User: The target is a TonB family protein from Hyphomicrobiales: MSGPASSAAIKFQQSLLRHVSRYQRYPNAARAMHLEGTVVTQFAMARDGTLLGVWVRTSSGQLLLDKAAIETVRRAQPLPPIPPELPDRLNIHLELEF

The starting design is a 90-residue minibinder: HKVKIKSLTIATEKALKKILNNLKRKYFIIAKFLGGDEKKKFKAKLKKAKDPDEVQKAFEKFLDELEEKGQKDFQKALRKKFPKFGKRFQ

Computed backbone of the complex, before any changes:
Amino acid sequence: MSGPASSAAIKFQQSLLRHVSRYQRYPNAARAMHLEGTVVTQFAMARDGTLLGVWVRTSSGQLLLDKAAIETVRRAQPLPPIPPELPDRLNIHLELEF
Amino acid sequence: HKVKIKSLTIATEKALKKILNNLKRKYFIIAKFLGGDEKKKFKAKLKKAKDPDEVQKAFEKFLDELEEKGQKDFQKALRKKFPKFGKRFQ
Repeated sequence: MSGPASSAAIKFQQSLLRHVSRYQRYPNAARAMHLEGTVVTQFAMARDGTLLGVWVRTSSGQLLLDKAAIETVRRAQPLPPIPPELPDRLNIHLELEF
Repeated sequence: HKVKIKSLTIATEKALKKILNNLKRKYFIIAKFLGGDEKKKFKAKLKKAKDPDEVQKAFEKFLDELEEKGQKDFQKALRKKFPKFGKRFQ
């Protein structure tokens, strides 16, 4: 758990966060309605950066924002490859604020 | 308006079947409140869905079909028909 594997996990989380952040957008319909909220998505990915699946784990209470969160992850494909120090498949919890 | 990713965490997931069933239930309840003929096709897709990703895609297609048929503001309609949505599914 500790040492290089733990450091590799933190480094990868930061890299993935920066990558996915580039694709987050505030939808025009949500802007028009002044919707705000936080969505927690969950997604699974493979070592080669393939998105295996994505869904809403915790809803913001606003369907438009929930949809925007899912689209963010899908637009971010291909995802950064998983480094060799980590498992070849990862489950990711992603908290997006709108 | 600023958007932000607040956190990203590598996690262990051990309850995929429970997640699948909860997501099916949540989205079908919402679909019943939104209404429309599109519910029949959506229910059929839910029955066939084997993982949460398939459920998510089916619900997104349901919402897209409502929008195509002129229900442009399904968010507003949901608030009118299901005012407790945010509390019930958080």

Where do they meet?

Advisor: The binder's first strand pairs with the target strand running from Asn91 to Glu97, while its helices cover the target's Trp55 and Leu63. All structures and binding effects here are computed, and none is measured.

User: Is the interaction likely to be reinforced by the binder substitutions K6R, L8F, E13K and D53E?

Advisor: No, it is likely to be severely undermined. The strand slides, so binder Arg6 pairs with target His93 instead of Glu95. Binder Leu8 lies against target Gln13, Leu16 and Leu17, contacts that Phe8 gives up. Binder Glu53 adds a salt bridge to target Arg74, and position 13 stays clear. The bulky ring may fit poorly, but no substitution is isolated.

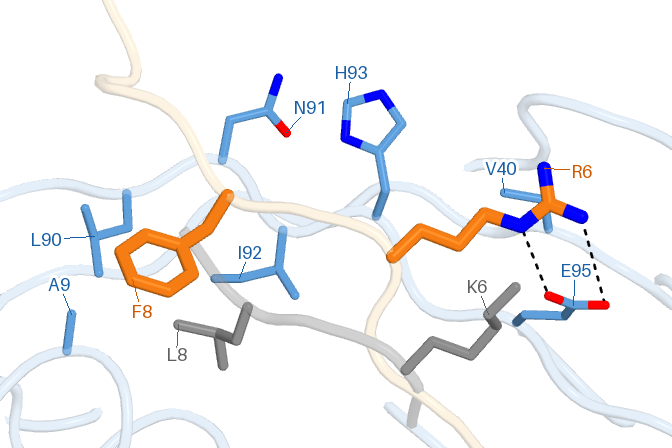
L8F and K6R near target Ile92, His93 and Glu95, with the old binder overlaid on the new pose, old side chains gray, new ones orange and target residues blue. Throughout, dashed lines are the polar contacts of just the one model drawn; a bond that most other predictions lack is treated as absent in the text.

User: Is the E13T, K26L, K57Y, F89L variant worse at binding than the running best?

Advisor: Yes, it is predicted to be worse. Binder Tyr57 hydrogen-bonds to target Arg74, which Lys57 only grazes. However, binder Leu26 and Leu89 drop light contacts around target Ser59, and binder Phe85 leaves target Leu63. Those losses may outweigh the new bond.

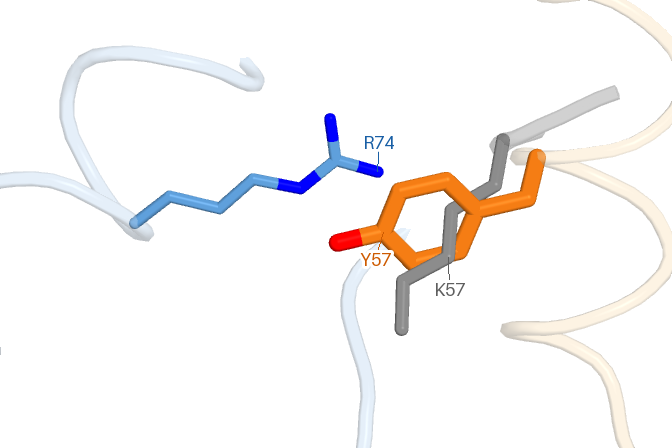
K57Y beside target Arg74.

User: How would K6L and Q90S change the interaction?

Advisor: They are predicted to strengthen it, and this becomes the running best. Binder Lys6 forms a salt bridge with target Glu95. Leu6 instead rests against target Val40, His93 and Glu95, and its backbone pairs with His93, a shift of two residues. Leucine plausibly suits that partly nonpolar surface, though the first round also shifts the strand, so sliding alone guarantees nothing. Binder Ser90 gives up faint contacts with the target's Ser59 loop.

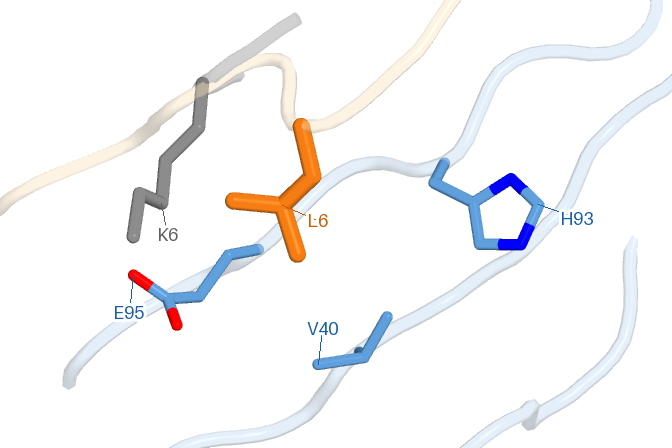
K6L with target Val40, His93 and Glu95, the old binder overlaid on the new pose.

User: Are P52V and G86S likely to reinforce the interaction?

Advisor: No, they likely undermine it. Binder Val52 touches target Trp55 as proline does, and binder Ser86 still only brushes target Ser59. Elsewhere, binder Leu16 loses target Trp55 and binder Leu8 loses target Ile92, suggesting a less snug fit.

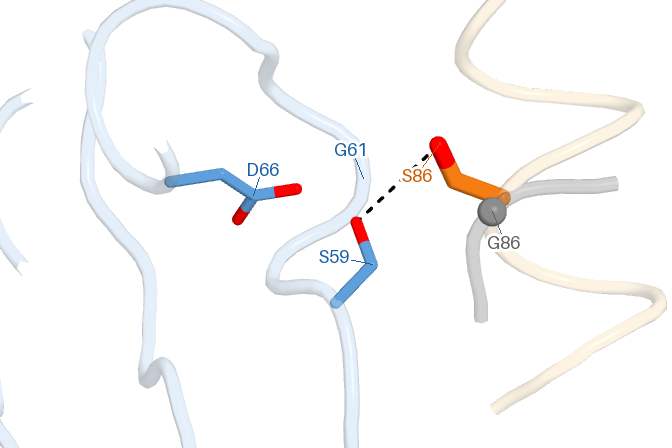
G86S near target Ser59 and Gly61.

User: Does the L23S, D53E, Q56E, P83E variant bind worse than the running best?

Advisor: Yes, far worse in the prediction. Binder Ser23 and Glu56 both lose target Trp55, while binder Glu53 and Glu56 lose hydrogen bonds to the backbone of target Val54 and Val56, respectively. Position 83 stays clear. Stripping both nonpolar cover and polar anchors from one patch probably explains the drop.

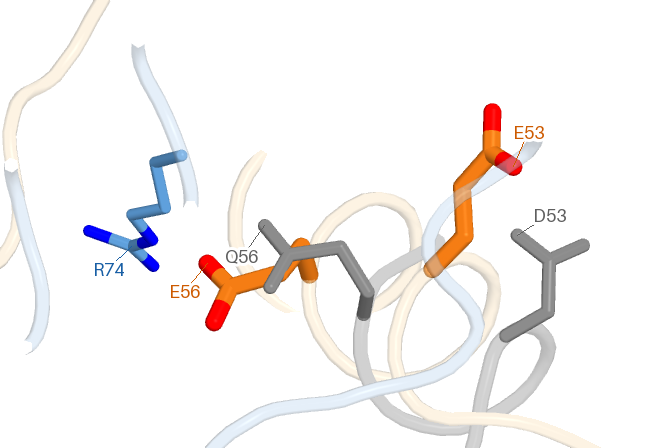
D53E and Q56E with target Arg74, the old binder overlaid on the new pose.

User: What would L6D, I19L, R79K and R88N do to the interaction?

Advisor: They are expected to weaken it greatly. Binder Asp6 keeps the backbone pairing but loses leucine's packing and puts a negative charge beside target Glu95, making repulsion a plausible cause. Binder Leu19 retains target Trp55, binder Lys79 reaches target Gly61, and position 88 makes no lasting contact.

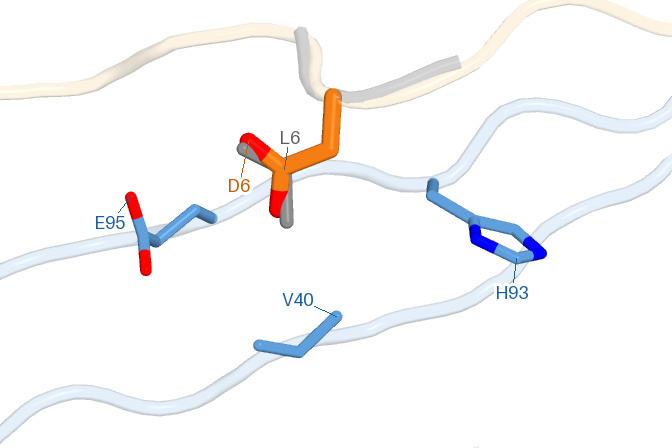
L6D with target Val40, His93 and Glu95.

User: Is binding likely to be reinforced by K2R, S7K, I10E and L78Y?

Advisor: Yes, likely reinforced, and all four carry forward into the new running best. Binder Arg2 adds a salt bridge to target Glu97. Binder Tyr78 hydrogen-bonds to target Ser59 and covers target Gly61 and Leu63, where Leu78 has no steady contact. Tyrosine's ring and hydroxyl seem suited to this mixed loop surface. Binder Lys7 trades a hydrogen bond to target His93 for packing, and binder Glu10 keeps target Pro87. The gain belongs to the set.

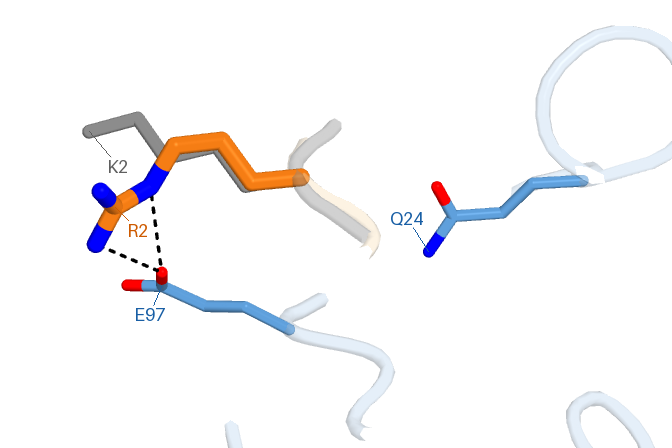
K2R with target Gln24 and Glu97.

User: Is the Q56Y, Q75V variant worse than the running best?

Advisor: Yes, its predicted binding is worse. Binder Tyr56 still lies against target Trp55 and Ile70 but loses the hydrogen bond to target Val56. Binder Val75 cannot replace glutamine's bonds to the backbone of target Gly61 and Leu63. Exposed backbone here appears to favor amide partners.

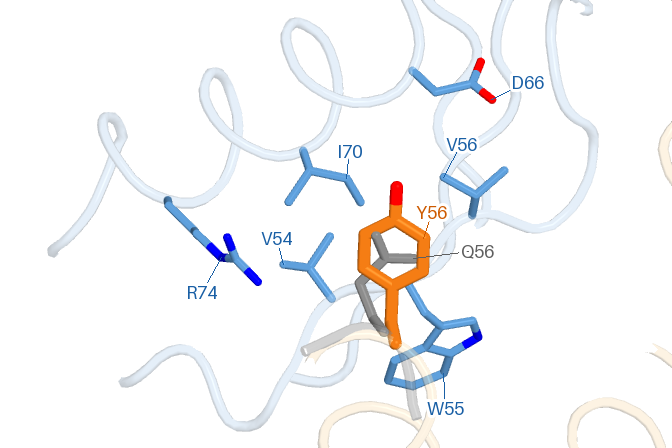
Q56Y with target Trp55, Val56 and Ile70.

User: How would E13N, E60G, R88Y and F89W affect the interaction?

Advisor: They would weaken it, according to the predictions. Binder Asn13 and Tyr88 gain contacts with target Arg89 and Thr58, respectively, while binder Trp89 finds no partner. Binder Gly60 loses glutamate's salt bridge to target Arg74. Although binder Asp53 picks up that arginine, glycine may also loosen the helix.

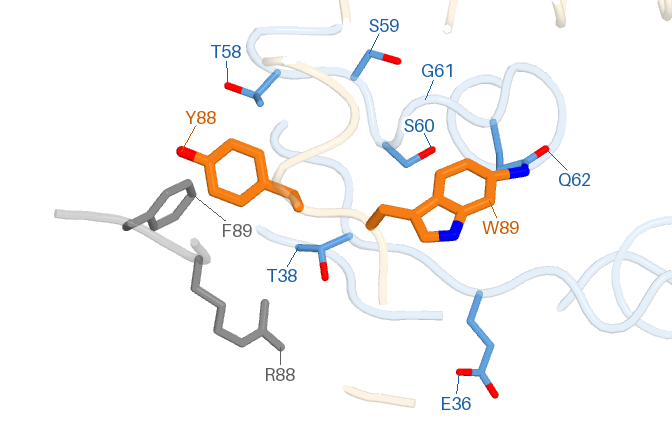
F89W and R88Y near target Thr58 and Ser59, the old binder overlaid on the new pose.

User: Are T9E and G86S likely to reinforce binding?

Advisor: No, they likely leave it as is. Binder Glu9 keeps threonine's backbone pairing with target Asn91 and adds hydrogen bonds to Asn91 and His93, perhaps offset by the cost of shedding water. Binder Ser86 merely skims target Thr58. Its tolerance here casts suspicion on P52V earlier, though the background differs.

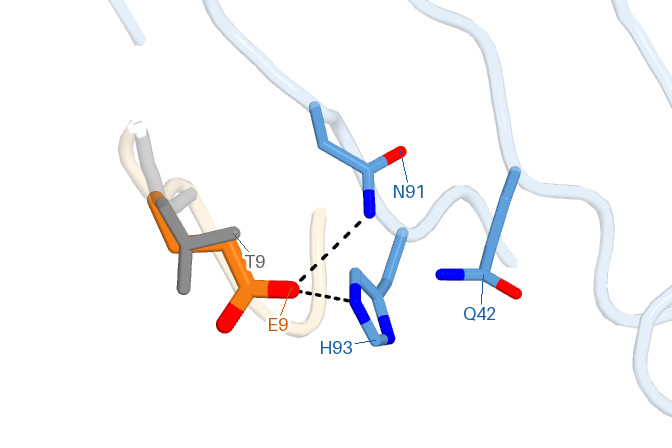
T9E with target Asn91 and His93.

User: Does the E10H, E60D, Q75T, Y78N variant bind worse than the running best?

Advisor: Yes, it is modelled as worse. Binder Thr75 and Asn78 lose their predecessors' contacts along the target's Ser59 to Leu63 stretch, and binder Asp60 loses the bridge to target Arg74. All three seem too short for these roles. Binder His10 keeps target Pro87.

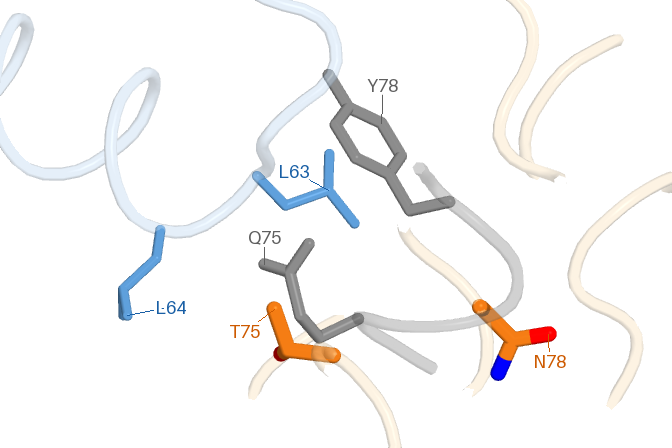
Y78N and Q75T with target Leu63 and Leu64, the old binder overlaid on the new pose.

User: How would K7V, L8Y, F74M and F85N change the interaction?

Advisor: They are predicted to weaken it sharply. Binder Tyr8 keeps target Leu90 and Ile92 but loses Phe12, so an aromatic again may sit badly here. Binder Val7 and Met74 preserve their contacts, and Asn85 remains peripheral. Binder Phe59 also leaves target Leu63, and binder Arg2 loses its salt bridge, so the cause is uncertain.

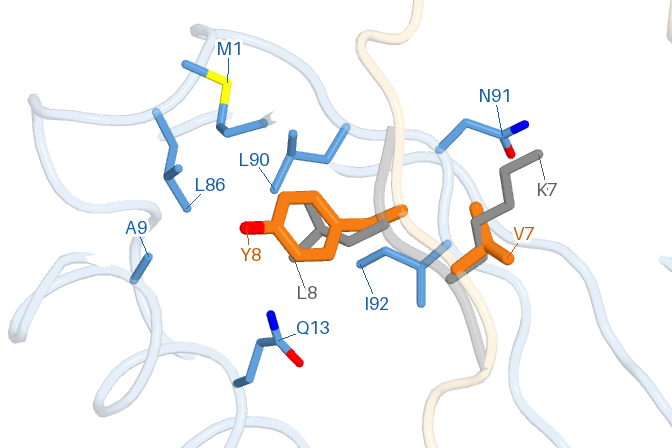
L8Y and K7V near target Gln13, Leu90 and Ile92.

User: Is the interaction likely to be reinforced by R2K, L6K, L63V and F85I?

Advisor: No, it is likely left as is. Binder Lys2 loses the bridge to target Glu97. Binder Lys6 loses target Val40 but keeps the shifted pairing with His93. Binder Val63 still meets target Leu63, and binder Ile85 sheds only faint contacts. Neither the binder's Arg2 nor its Leu6 therefore seems indispensable in this background.

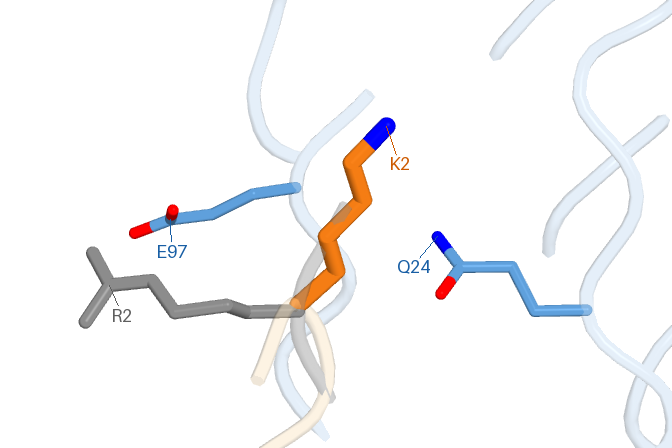
R2K with target Gln24 and Glu97.

User: Is the K4R, R79G variant worse than the running best?

Advisor: No, its predicted binding is equivalent. Binder Arg4 reproduces lysine's backbone pairing and salt bridge with target Glu95, so either long positive side chain seems to serve. Binder position 79 only brushes the target before and after.

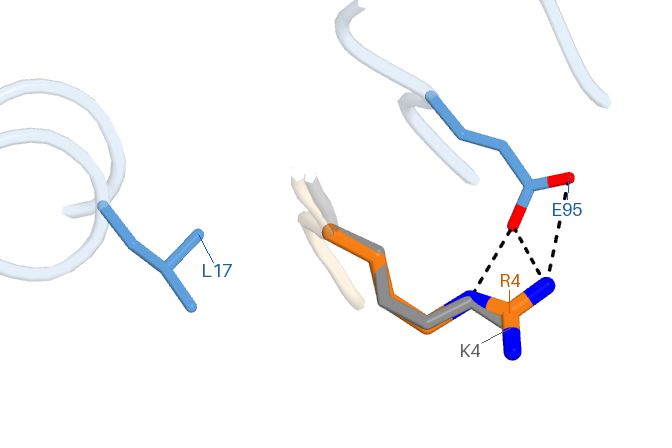
K4R with target Leu17 and Glu95.

User: What would K4H, L8T, D53Y and F59I do to binding?

Advisor: They are expected to weaken it severely. Binder His4 loses both the salt bridge and the backbone pairing with target Glu95. Binder Thr8 keeps target Leu90 but loses Phe12 and Ile92. Binder Tyr53 drops the hydrogen bond to target Val54, and binder Ile59 no longer reaches target Leu63. With both strand and helix losing contacts, blame cannot be divided.

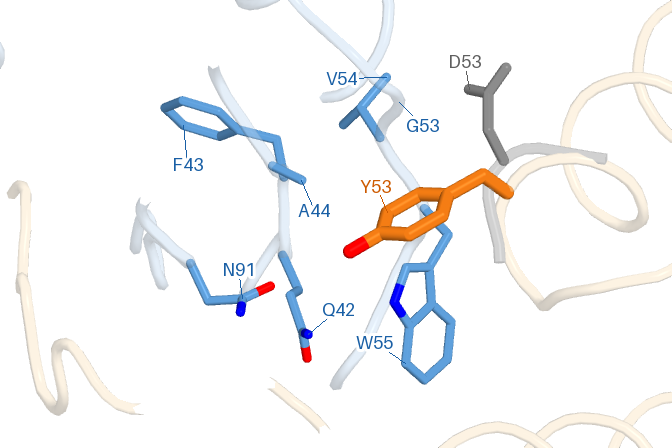
D53Y near target Gly53, Val54 and Trp55.

User: Are K4R and T9E together likely to reinforce the interaction?

Advisor: No, it likely stays about the same. Binder Arg4 again matches lysine at target Glu95, and binder Glu9 again adds bonds to target Asn91 and His93. Extra polar contacts need not improve predicted binding.

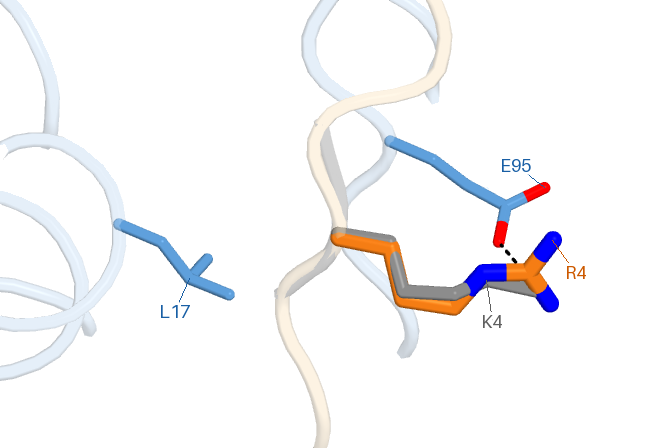
K4R beside target Glu95 and Leu17.

User: Which design comes out best, and what does this target want?

Advisor: The best predicted binder comes from round seven and carries K2R, K6L, S7K, I10E, L78Y and Q90S: HRVKILKLTEATEKALKKILNNLKRKYFIIAKFLGGDEKKKFKAKLKKAKDPDEVQKAFEKFLDELEEKGQKDFQKAYRKKFPKFGKRFS

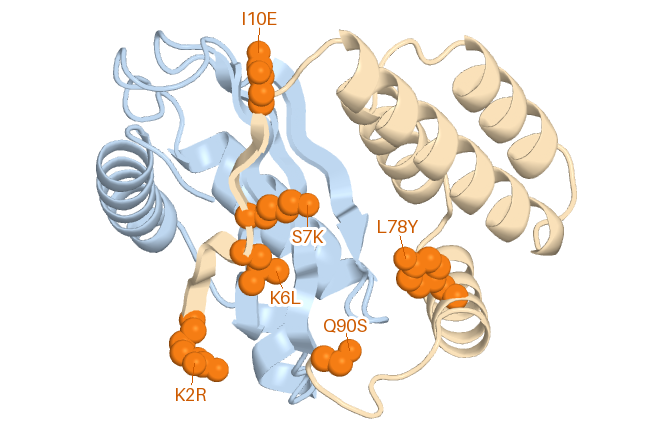
The final complex, with the target pale blue, the binder pale orange and side chains that differ from the start as orange spheres.

Advisor: Most substitutions come in groups, so individual preferences are inferences. The predictions favor a binder strand paired along target Arg89 to Glu97, with lysine or arginine at binder positions 2 and 4 facing target Glu97 and Glu95. Binder position 6 accepts leucine or lysine, and Leu8 fits against target Phe12, Leu90 and Ile92.

On the helices, they favor nonpolar binder residues at 16, 19, 23 and 52 around target Trp55, and at 59, 63 and 74 around target Leu63. Binder Asp53, Gln56 and Gln75 supply hydrogen bonds to the target backbone, binder Glu60 pairs with target Arg74, and binder Tyr78 covers the target's Ser59 loop.

They disfavor aspartate at binder position 6, aromatics or threonine at 8, replacing Asp53 or Gln56, and shortening the side chains at 60, 75 and 78.